Biochemist: The target is a DUF473 domain-containing protein from the TACK group, or possibly one domain of it: MRMEEYKIAVVISSGRAVISLLRYLSPLTSERIAMSLPLEGIVVNAGNAIYISLDIEGTLEGVTNQLKAGEVGMNVERKMMIIALRNIKLDFRATRLGIVREGLEVISAAKTGEKARIERI

The starting design is an 89-residue minibinder: EEEEEEDDEVFAILQLVSKDDDDDEDLEAEVFVFKRKKKGEARALGALSIENVSDAKLLSIDPDGTVRLRIKKGNKVTIEDFVLVEDEQ

Predicted starting complex, target first:
Amino acid sequence: MRMEEYKIAVVISSGRAVISLLRYLSPLTSERIAMSLPLEGIVVNAGNAIYISLDIEGTLEGVTNQLKAGEVGMNVERKMMIIALRNIKLDFRATRLGIVREGLEVISAAKTGEKARIERI
Amino acid sequence: EEEEEEDDEVFAILQLVSKDDDDDEDLEAEVFVFKRKKKGEARALGALSIENVSDAKLLSIDPDGTVRLRIKKGNKVTIEDFVLVEDEQ
């Protein structure tokens, strides 16, 4: 079993957050994201979670319909990364991607319509 | 009068939030509605919250922002429509 991760930064107007993409949760999707960076996406602030559009072909793997605060998932069908600000339950099945290591407060201040730059560290 | 939208779409996002960490039967359904314009811009149209649900599912959203939800409260399941009004701010 491999314990690999990709560290990525999400850069918005209020600053930067660090996310670890964890391969054991989503080996295909985490790798596709990491290999496609840098990317830009549009933020939607949904109050209890931040959604960022990604032009990435994800795979439904490591499936969950719940994210705890600080966890990161993906809506594969809509191509949106999900950063949970609180414990949330989703009405769809998501791919688990990883966790926010730093800057959850920074991400929580992201505004709908804002561009987020996503970079590999 | 102008017609310049092409990618203008109305989307809804539904999330269920627990009031207590382990209470799957007492959730708050938060629905966030936004509009994506040409060039990838997104703008919030409104939000609504439904408390004390055990489950909720987004069934549809109309172009005018009307949201249809399937809501479960205890053992009772209903389908309800919610019309978002423009902000008064």

How does it sit?

Structural biologist: The binder's first strand pairs with a target loop, backbone to backbone, from binder Leu16 to target Lys89. Its second strand lies against target Val44 and Ala46, and its third hydrogen-bonds to target Asp91. All structures and binding outcomes here are computational estimates, and none has been measured.

Biochemist: What happens with Gln15Pro and Ala56Lys in the binder?

Structural biologist: Gln15 hydrogen-bonds to the backbone of target Ala46 and Ala49, while Ala56 grazes target Asp91. Predicted binding is greatly reduced, with no reliable pose. Proline lacks a backbone NH and may disrupt the strand, though either change could be responsible.

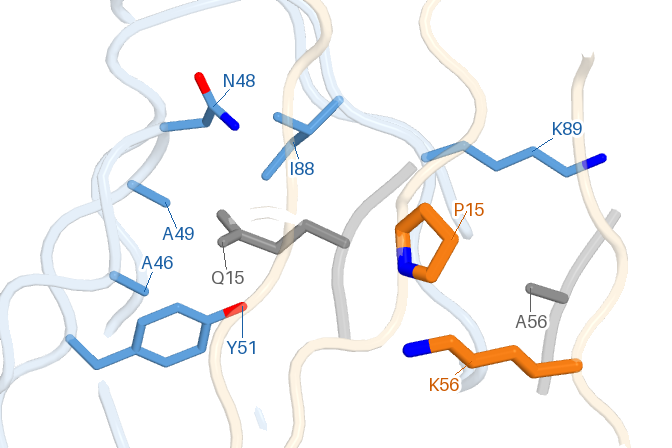
Gln15Pro and Ala56Lys laid onto the earlier pose near target Ala46, Ala49 and Lys89, with old side chains gray, new ones orange and target residues blue. Throughout, dashed lines are the polar contacts of just the one model drawn; some don't hold up in repeat predictions, and the text doesn't count them.

Biochemist: And Leu16Lys with Asp21Leu?

Structural biologist: Leu16 rests against its pairing partner, target Lys89, and Asp21, in a loop, brushes target Asn87. Predicted binding is weaker. Those contacts survive, but hydrogen bonds shift elsewhere, with binder Gln15 trading the target backbone for target Tyr51. Placing lysine beside lysine may be unfavorable.

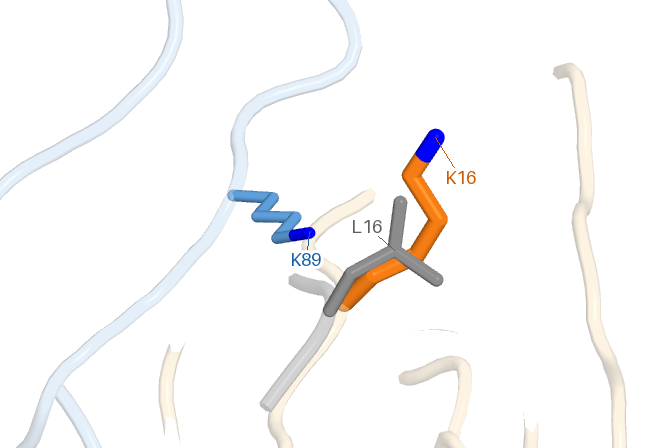
Leu16Lys beside target Lys89.

Biochemist: What about Leu16Asp with Glu30His?

Structural biologist: Leu16 again lies on target Lys89, while Glu30 just reaches target Ala46 and Asn48. The prediction falls far below the running best, and the placement is uncertain. Aspartate offers an opposite charge, but it is a poor strand former with little surface for packing, which may contribute.

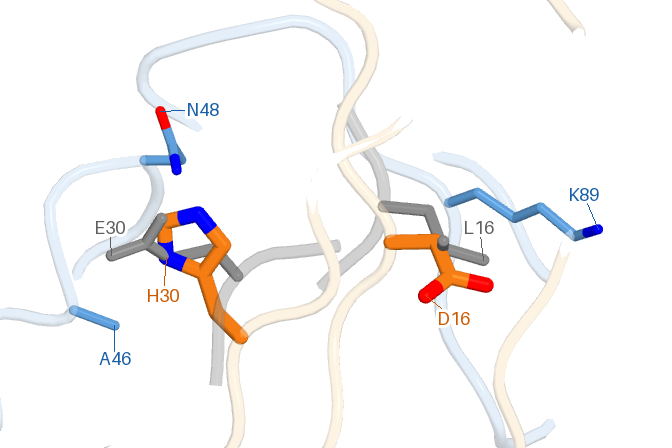
Leu16Asp and Glu30His with target Ala46, Asn48 and Lys89.

Biochemist: How does Val17Thr fare alone?

Structural biologist: Val17 sits against target Asn48. Predicted binding is essentially unchanged, so the start remains the running best. Threonine keeps that contact and adds target Ile88, probably fitting because it shares valine's branched shape.

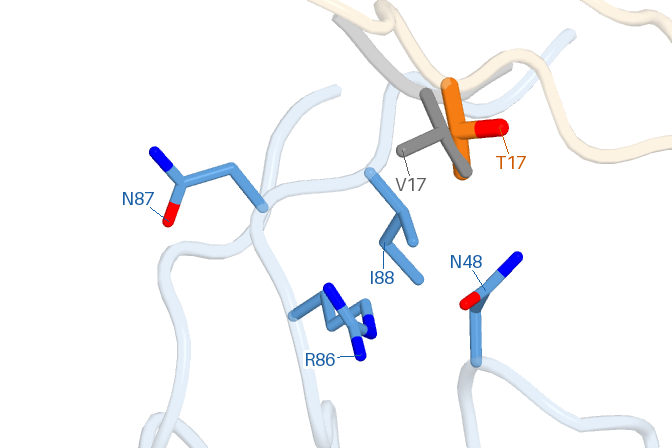
Val17Thr near target Asn48 and Ile88.

Biochemist: And Phe34Lys, on the second strand?

Structural biologist: Phe34 covers target Val44. Predicted binding is much weaker, and no dependable pose emerges. This single change suggests that the target's nonpolar patch needs a hydrophobic partner and tolerates a charged one badly.

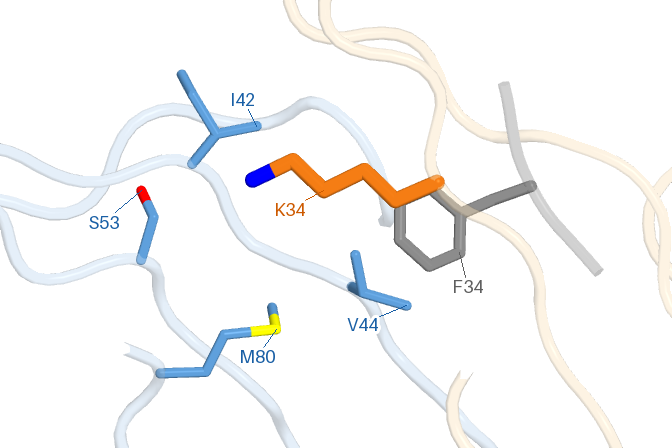
Phe34Lys near target Ile42, Val44 and Met80.

Biochemist: Suppose Leu16Glu, Leu27Ser, Phe34Leu and Ala42Tyr come together.

Structural biologist: Leu16 packs against target Lys89, which Leu27 grazes. Phe34 covers target Val44, and Ala42 hardly reaches target Ile42, Val44, Thr112 and Gly113. The variant scores below the running best in the predictions. Tyr42 meets target Ile42, Val44 and Met80, and Leu34 keeps Val44. However, Glu16 retains only its backbone bond and Ser27 loses touch, so poorer packing around target Lys89 may outweigh the gains.

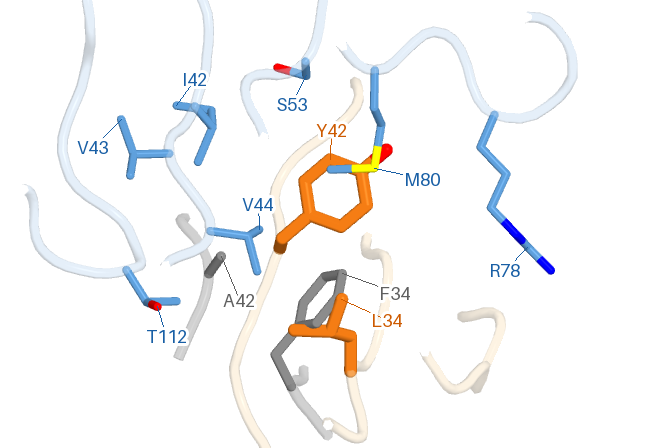
Ala42Tyr and Phe34Leu near target Ile42, Val44 and Met80.

Biochemist: What does Val17Ile do?

Structural biologist: It enlarges the side chain lying on target Asn48. Predicted binding stays about level, and the change is not kept. Isoleucine makes the same contact, so this position seems to accept several branched residues.

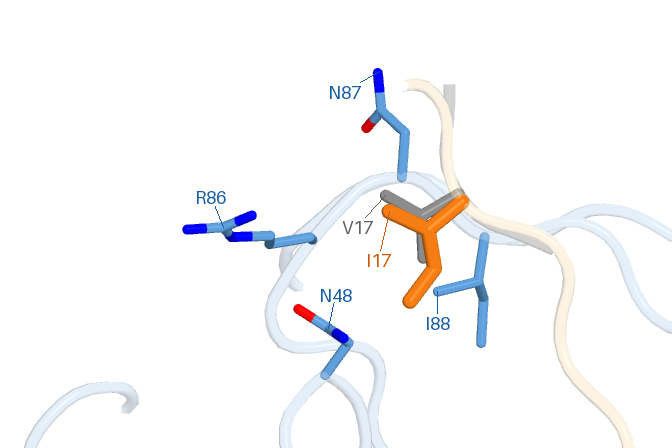
Val17Ile near target Asn48 and Ile88.

Biochemist: How about Gln15Phe, Leu16Phe, Val17Arg and Leu27Lys?

Structural biologist: Gln15 bonds to the target backbone, Val17 meets target Asn48, and the leucines touch target Lys89, Leu27 only lightly. Predicted binding is sharply reduced, leaving no trustworthy pose. Lost hydrogen bonds and added bulk are plausible causes that this step cannot separate.

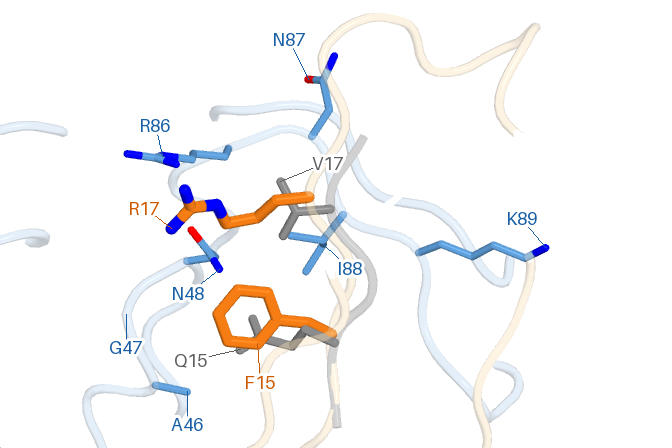
Gln15Phe and Val17Arg laid onto the earlier pose near target Ala46, Asn48 and Lys89.

Biochemist: And Ala42Val, on the third strand?

Structural biologist: Ala42 makes only glancing contact around target Ile42 and Thr112. Predicted binding is greatly improved, and this becomes the running best. Valine settles against both residues, while binder Ile13 gains target Ala46. The extra methyl groups probably fill a small gap, and valine also suits a strand.

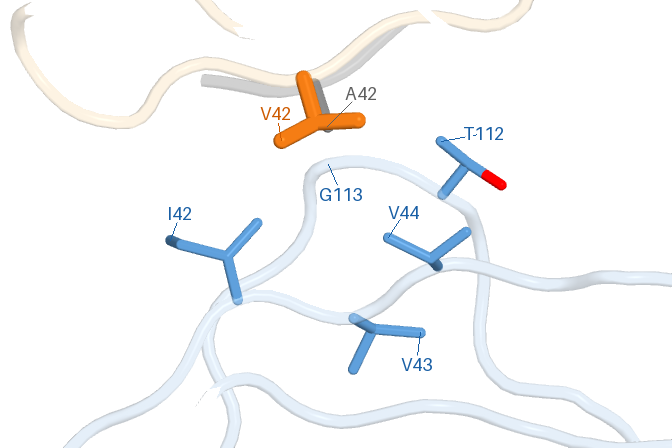
Ala42Val near target Ile42, Val44 and Thr112.

Biochemist: With Val42 in place, what do Leu16Trp and Leu58Ser do?

Structural biologist: Leu16 pairs with target Lys89, and Leu58's backbone bonds to target Asp91. Predicted binding is far weaker, with the pose unresolved. Tryptophan may be too bulky, or serine may support the third strand poorly.

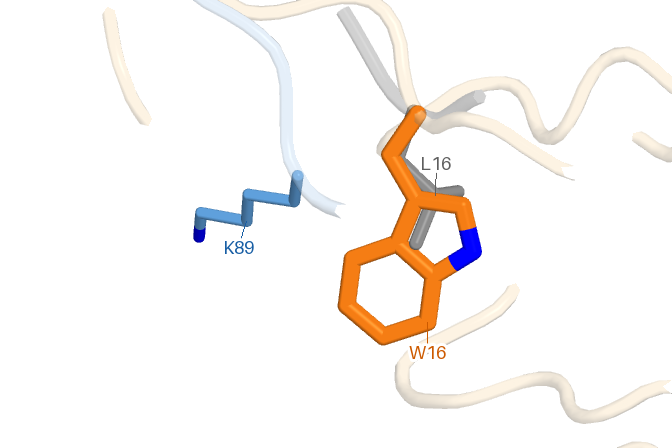
Leu16Trp beside target Lys89.

Biochemist: What of Ile13Val with Gln15Arg?

Structural biologist: Ile13 lies against target Ala46 and Tyr51, and Gln15 bonds to the backbone of target Ala46 and Ala49. The pair is predicted to score far below the running best and has no convincing placement. Valine may leave a gap, or arginine may fit that loop badly.

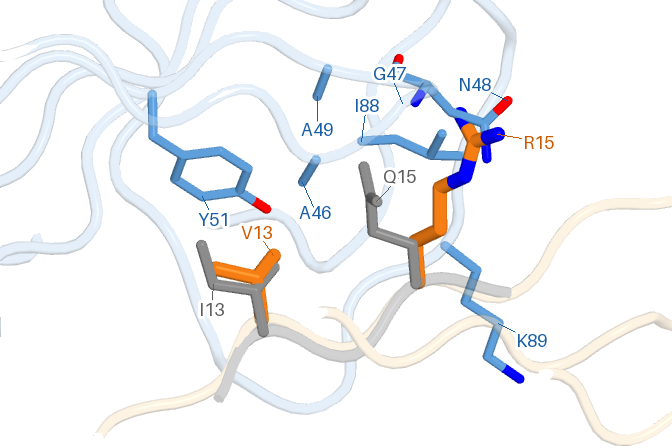
Gln15Arg and Ile13Val laid onto the earlier pose near target Ala46, Ala49 and Tyr51.

Biochemist: And Leu14Glu, Glu30Asp, Phe32Tyr and Arg36Asn?

Structural biologist: Leu14 touches target Asp91, Glu30 now hydrogen-bonds to target Asn48, and Phe32 rests on target Ala46. Arg36 has no lasting contact. Predicted binding is heavily reduced, without a reliable pose. Repulsion between Glu14 and target Asp91 is one possible cause.

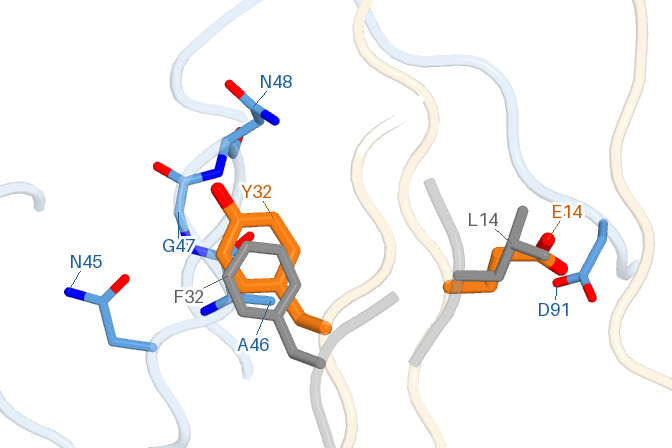
Phe32Tyr and Leu14Glu laid onto the earlier pose near target Ala46, Gly47 and Asp91.

Biochemist: What happens when Leu16Met accompanies Val17Ile?

Structural biologist: The old residues meet target Lys89 and Asn48, respectively. Predicted binding is stronger, and both changes enter the running best. Met16 preserves the pairing and packing with Lys89 and extends to target Asp91, while Ile17 stays on Asn48. Val17Ile was neutral before Val42 arrived, which hints at methionine's flexible reach, although Met16 never appears as a lone change.

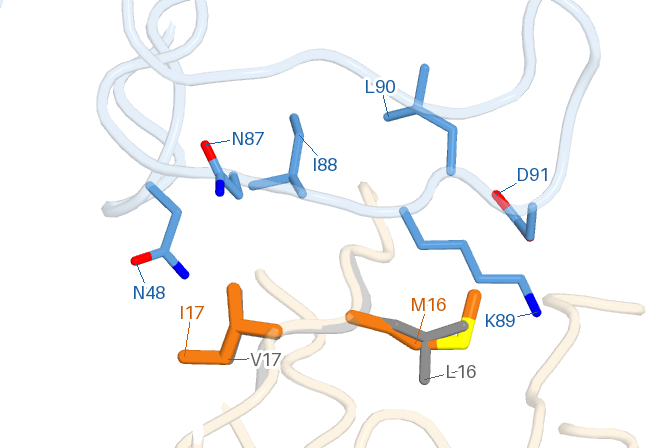
Leu16Met and Val17Ile near target Asn48, Lys89 and Asp91.

Biochemist: How do Gln15Glu, Leu27Tyr, Phe32Asn and Leu58Ile fare?

Structural biologist: Gln15 bonds to the backbone of target Ala46 and Ala49, and Leu27 skims target Lys89. Phe32 covers target Ala46 and Gly47, and Leu58's backbone bonds to target Asp91. Predicted binding is improved, and all four carry forward. Glu15 hydrogen-bonds to the backbone of target Asn48 and Ala49 and to the side chains of Asn48 and Tyr51. Tyr27 lies against Lys89, Asn32 bonds to Ala46's backbone, and Ile58 keeps its link. Better polar matching to the loop may help, but the credit belongs to the set.

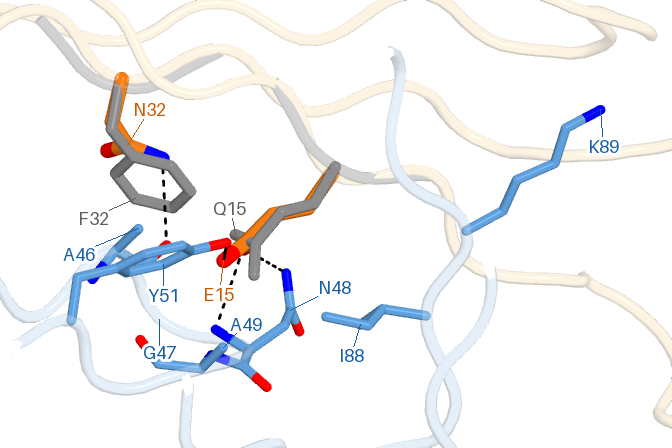
Gln15Glu and Phe32Asn near target Ala46, Asn48, Ala49 and Tyr51.

Biochemist: What about Tyr27Gln, Phe34Leu, Arg36Val and Ile58Asp?

Structural biologist: Tyr27 rests on target Lys89, and Phe34 now spans target Val44, Ala46 and Thr112. Arg36 has no steady partner, while Ile58 bonds to target Asp91. Predicted binding is much weaker. Gln27 scarcely reaches Lys89, Leu34 keeps only Val44, and Val36 adds no contact. Asp58 loses its link, perhaps repelled by Asp91, and binder Glu15 loses its bonds to the target backbone. These losses probably add up.

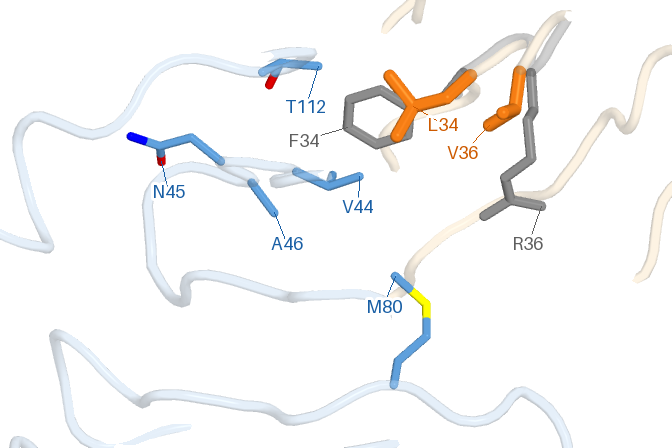
Phe34Leu and Arg36Val near target Val44, Ala46 and Thr112.

Biochemist: And Ile13Leu, Glu15Lys, Met16Gln and Arg43Leu?

Structural biologist: Ile13 meets target Ala46 and Tyr51, Glu15 bonds to target Asn48, Ala49 and Tyr51, and Met16 spans target Lys89 to Asp91. Arg43 brushes target Thr112. This scores far below the running best in the predictions, and the pose moves. Leu13 trades Ala46 for target Phe92, Gln16 keeps only Lys89, and Leu43 loses contact. Lys15 bonds to Ala46's backbone instead. Lysine cannot accept hydrogen bonds as glutamate does, which may contribute.

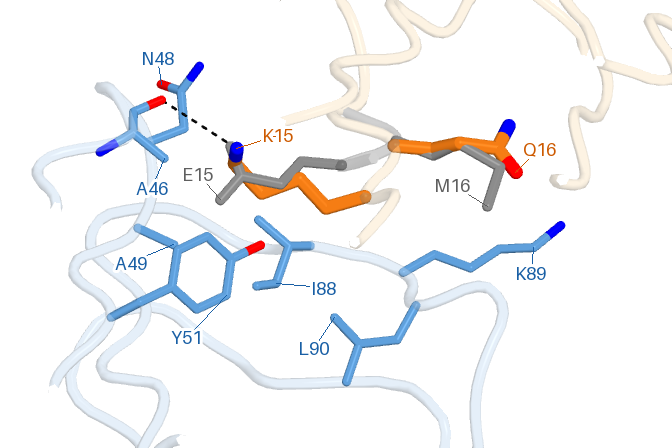
Glu15Lys and Met16Gln near target Asn48, Tyr51 and Lys89.

Biochemist: What does Arg36Trp do alone?

Structural biologist: Arg36 has no consistent target contact. Predicted binding is about the same, so the running best stands. Tryptophan does reach target Ile42 and Ser53, and the contacts don't explain why that brings no gain.

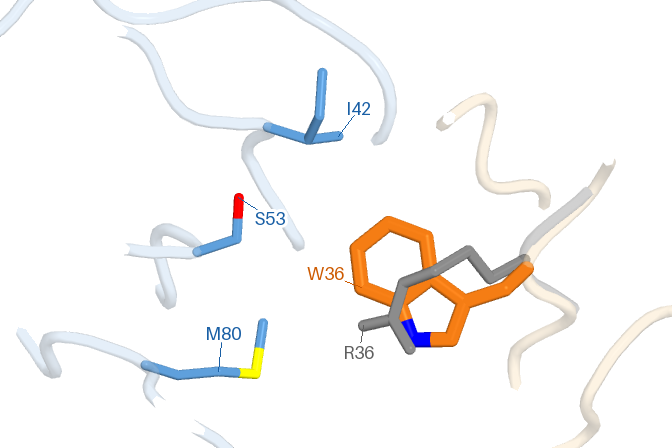
Arg36Trp near target Ile42, Ser53 and Met80.

Biochemist: And Glu30Asp?

Structural biologist: Glu30 hydrogen-bonds to target Asn48. Predicted binding is effectively unchanged, and glutamate stays. Aspartate makes the same bond, so either length seems adequate.

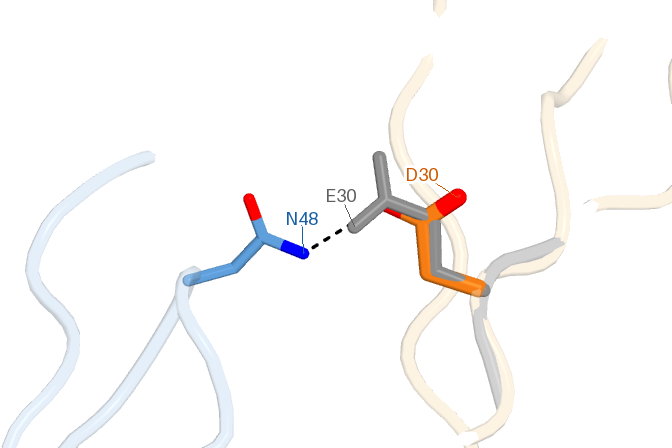
Glu30Asp beside target Asn48.

Biochemist: Which design comes out best overall?

Structural biologist: The one carrying Gln15Glu, Leu16Met, Val17Ile, Leu27Tyr, Phe32Asn, Ala42Val and Leu58Ile. Its predicted binding is far stronger than the start's, and its interface is modelled with confidence. Its sequence is: EEEEEEDDEVFAILEMISKDDDDDEDYEAEVNVFKRKKKGEVRALGALSIENVSDAKILSIDPDGTVRLRIKKGNKVTIEDFVLVEDEQ

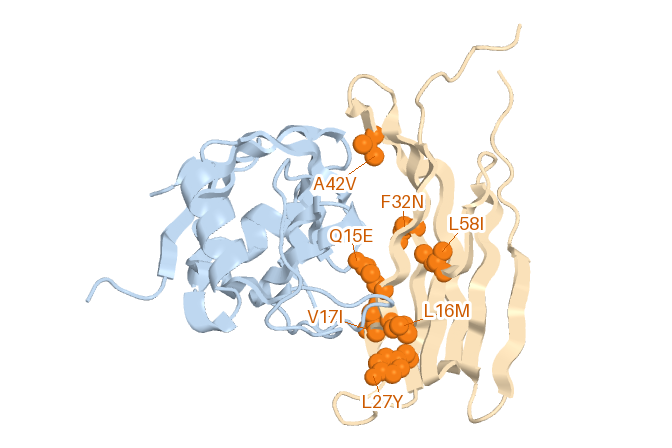
The final complex, with the target pale blue, the binder pale orange and side chains that differ from the start as orange spheres.

Biochemist: So what does this target want from a binder?

Structural biologist: The predictions favor hydrophobic cover for target Ile42, Val44 and Thr112, from a compact valine at binder position 42 and phenylalanine at 34. Single changes support those positions most directly.

Evidence from combined changes favors glutamate at binder 15 and asparagine at 32, hydrogen-bonding around target Ala46 to Tyr51, with Ile13 packed alongside. Along target Lys89 to Asp91, it favors flexible, nonpolar methionine at binder 16, tyrosine at 27, and leucine or isoleucine at 58, with the backbone bonds intact. Binder position 17 accepts valine, isoleucine or threonine, 30 takes either acid, and tryptophan at 36 adds little.

The clearest thing to avoid is lysine at binder 34. Less certainly, the predictions disfavor proline, phenylalanine or positive charge at 15, polar, charged or aromatic residues at 16, serine at 58, and acids at 14 or 58, near target Asp91.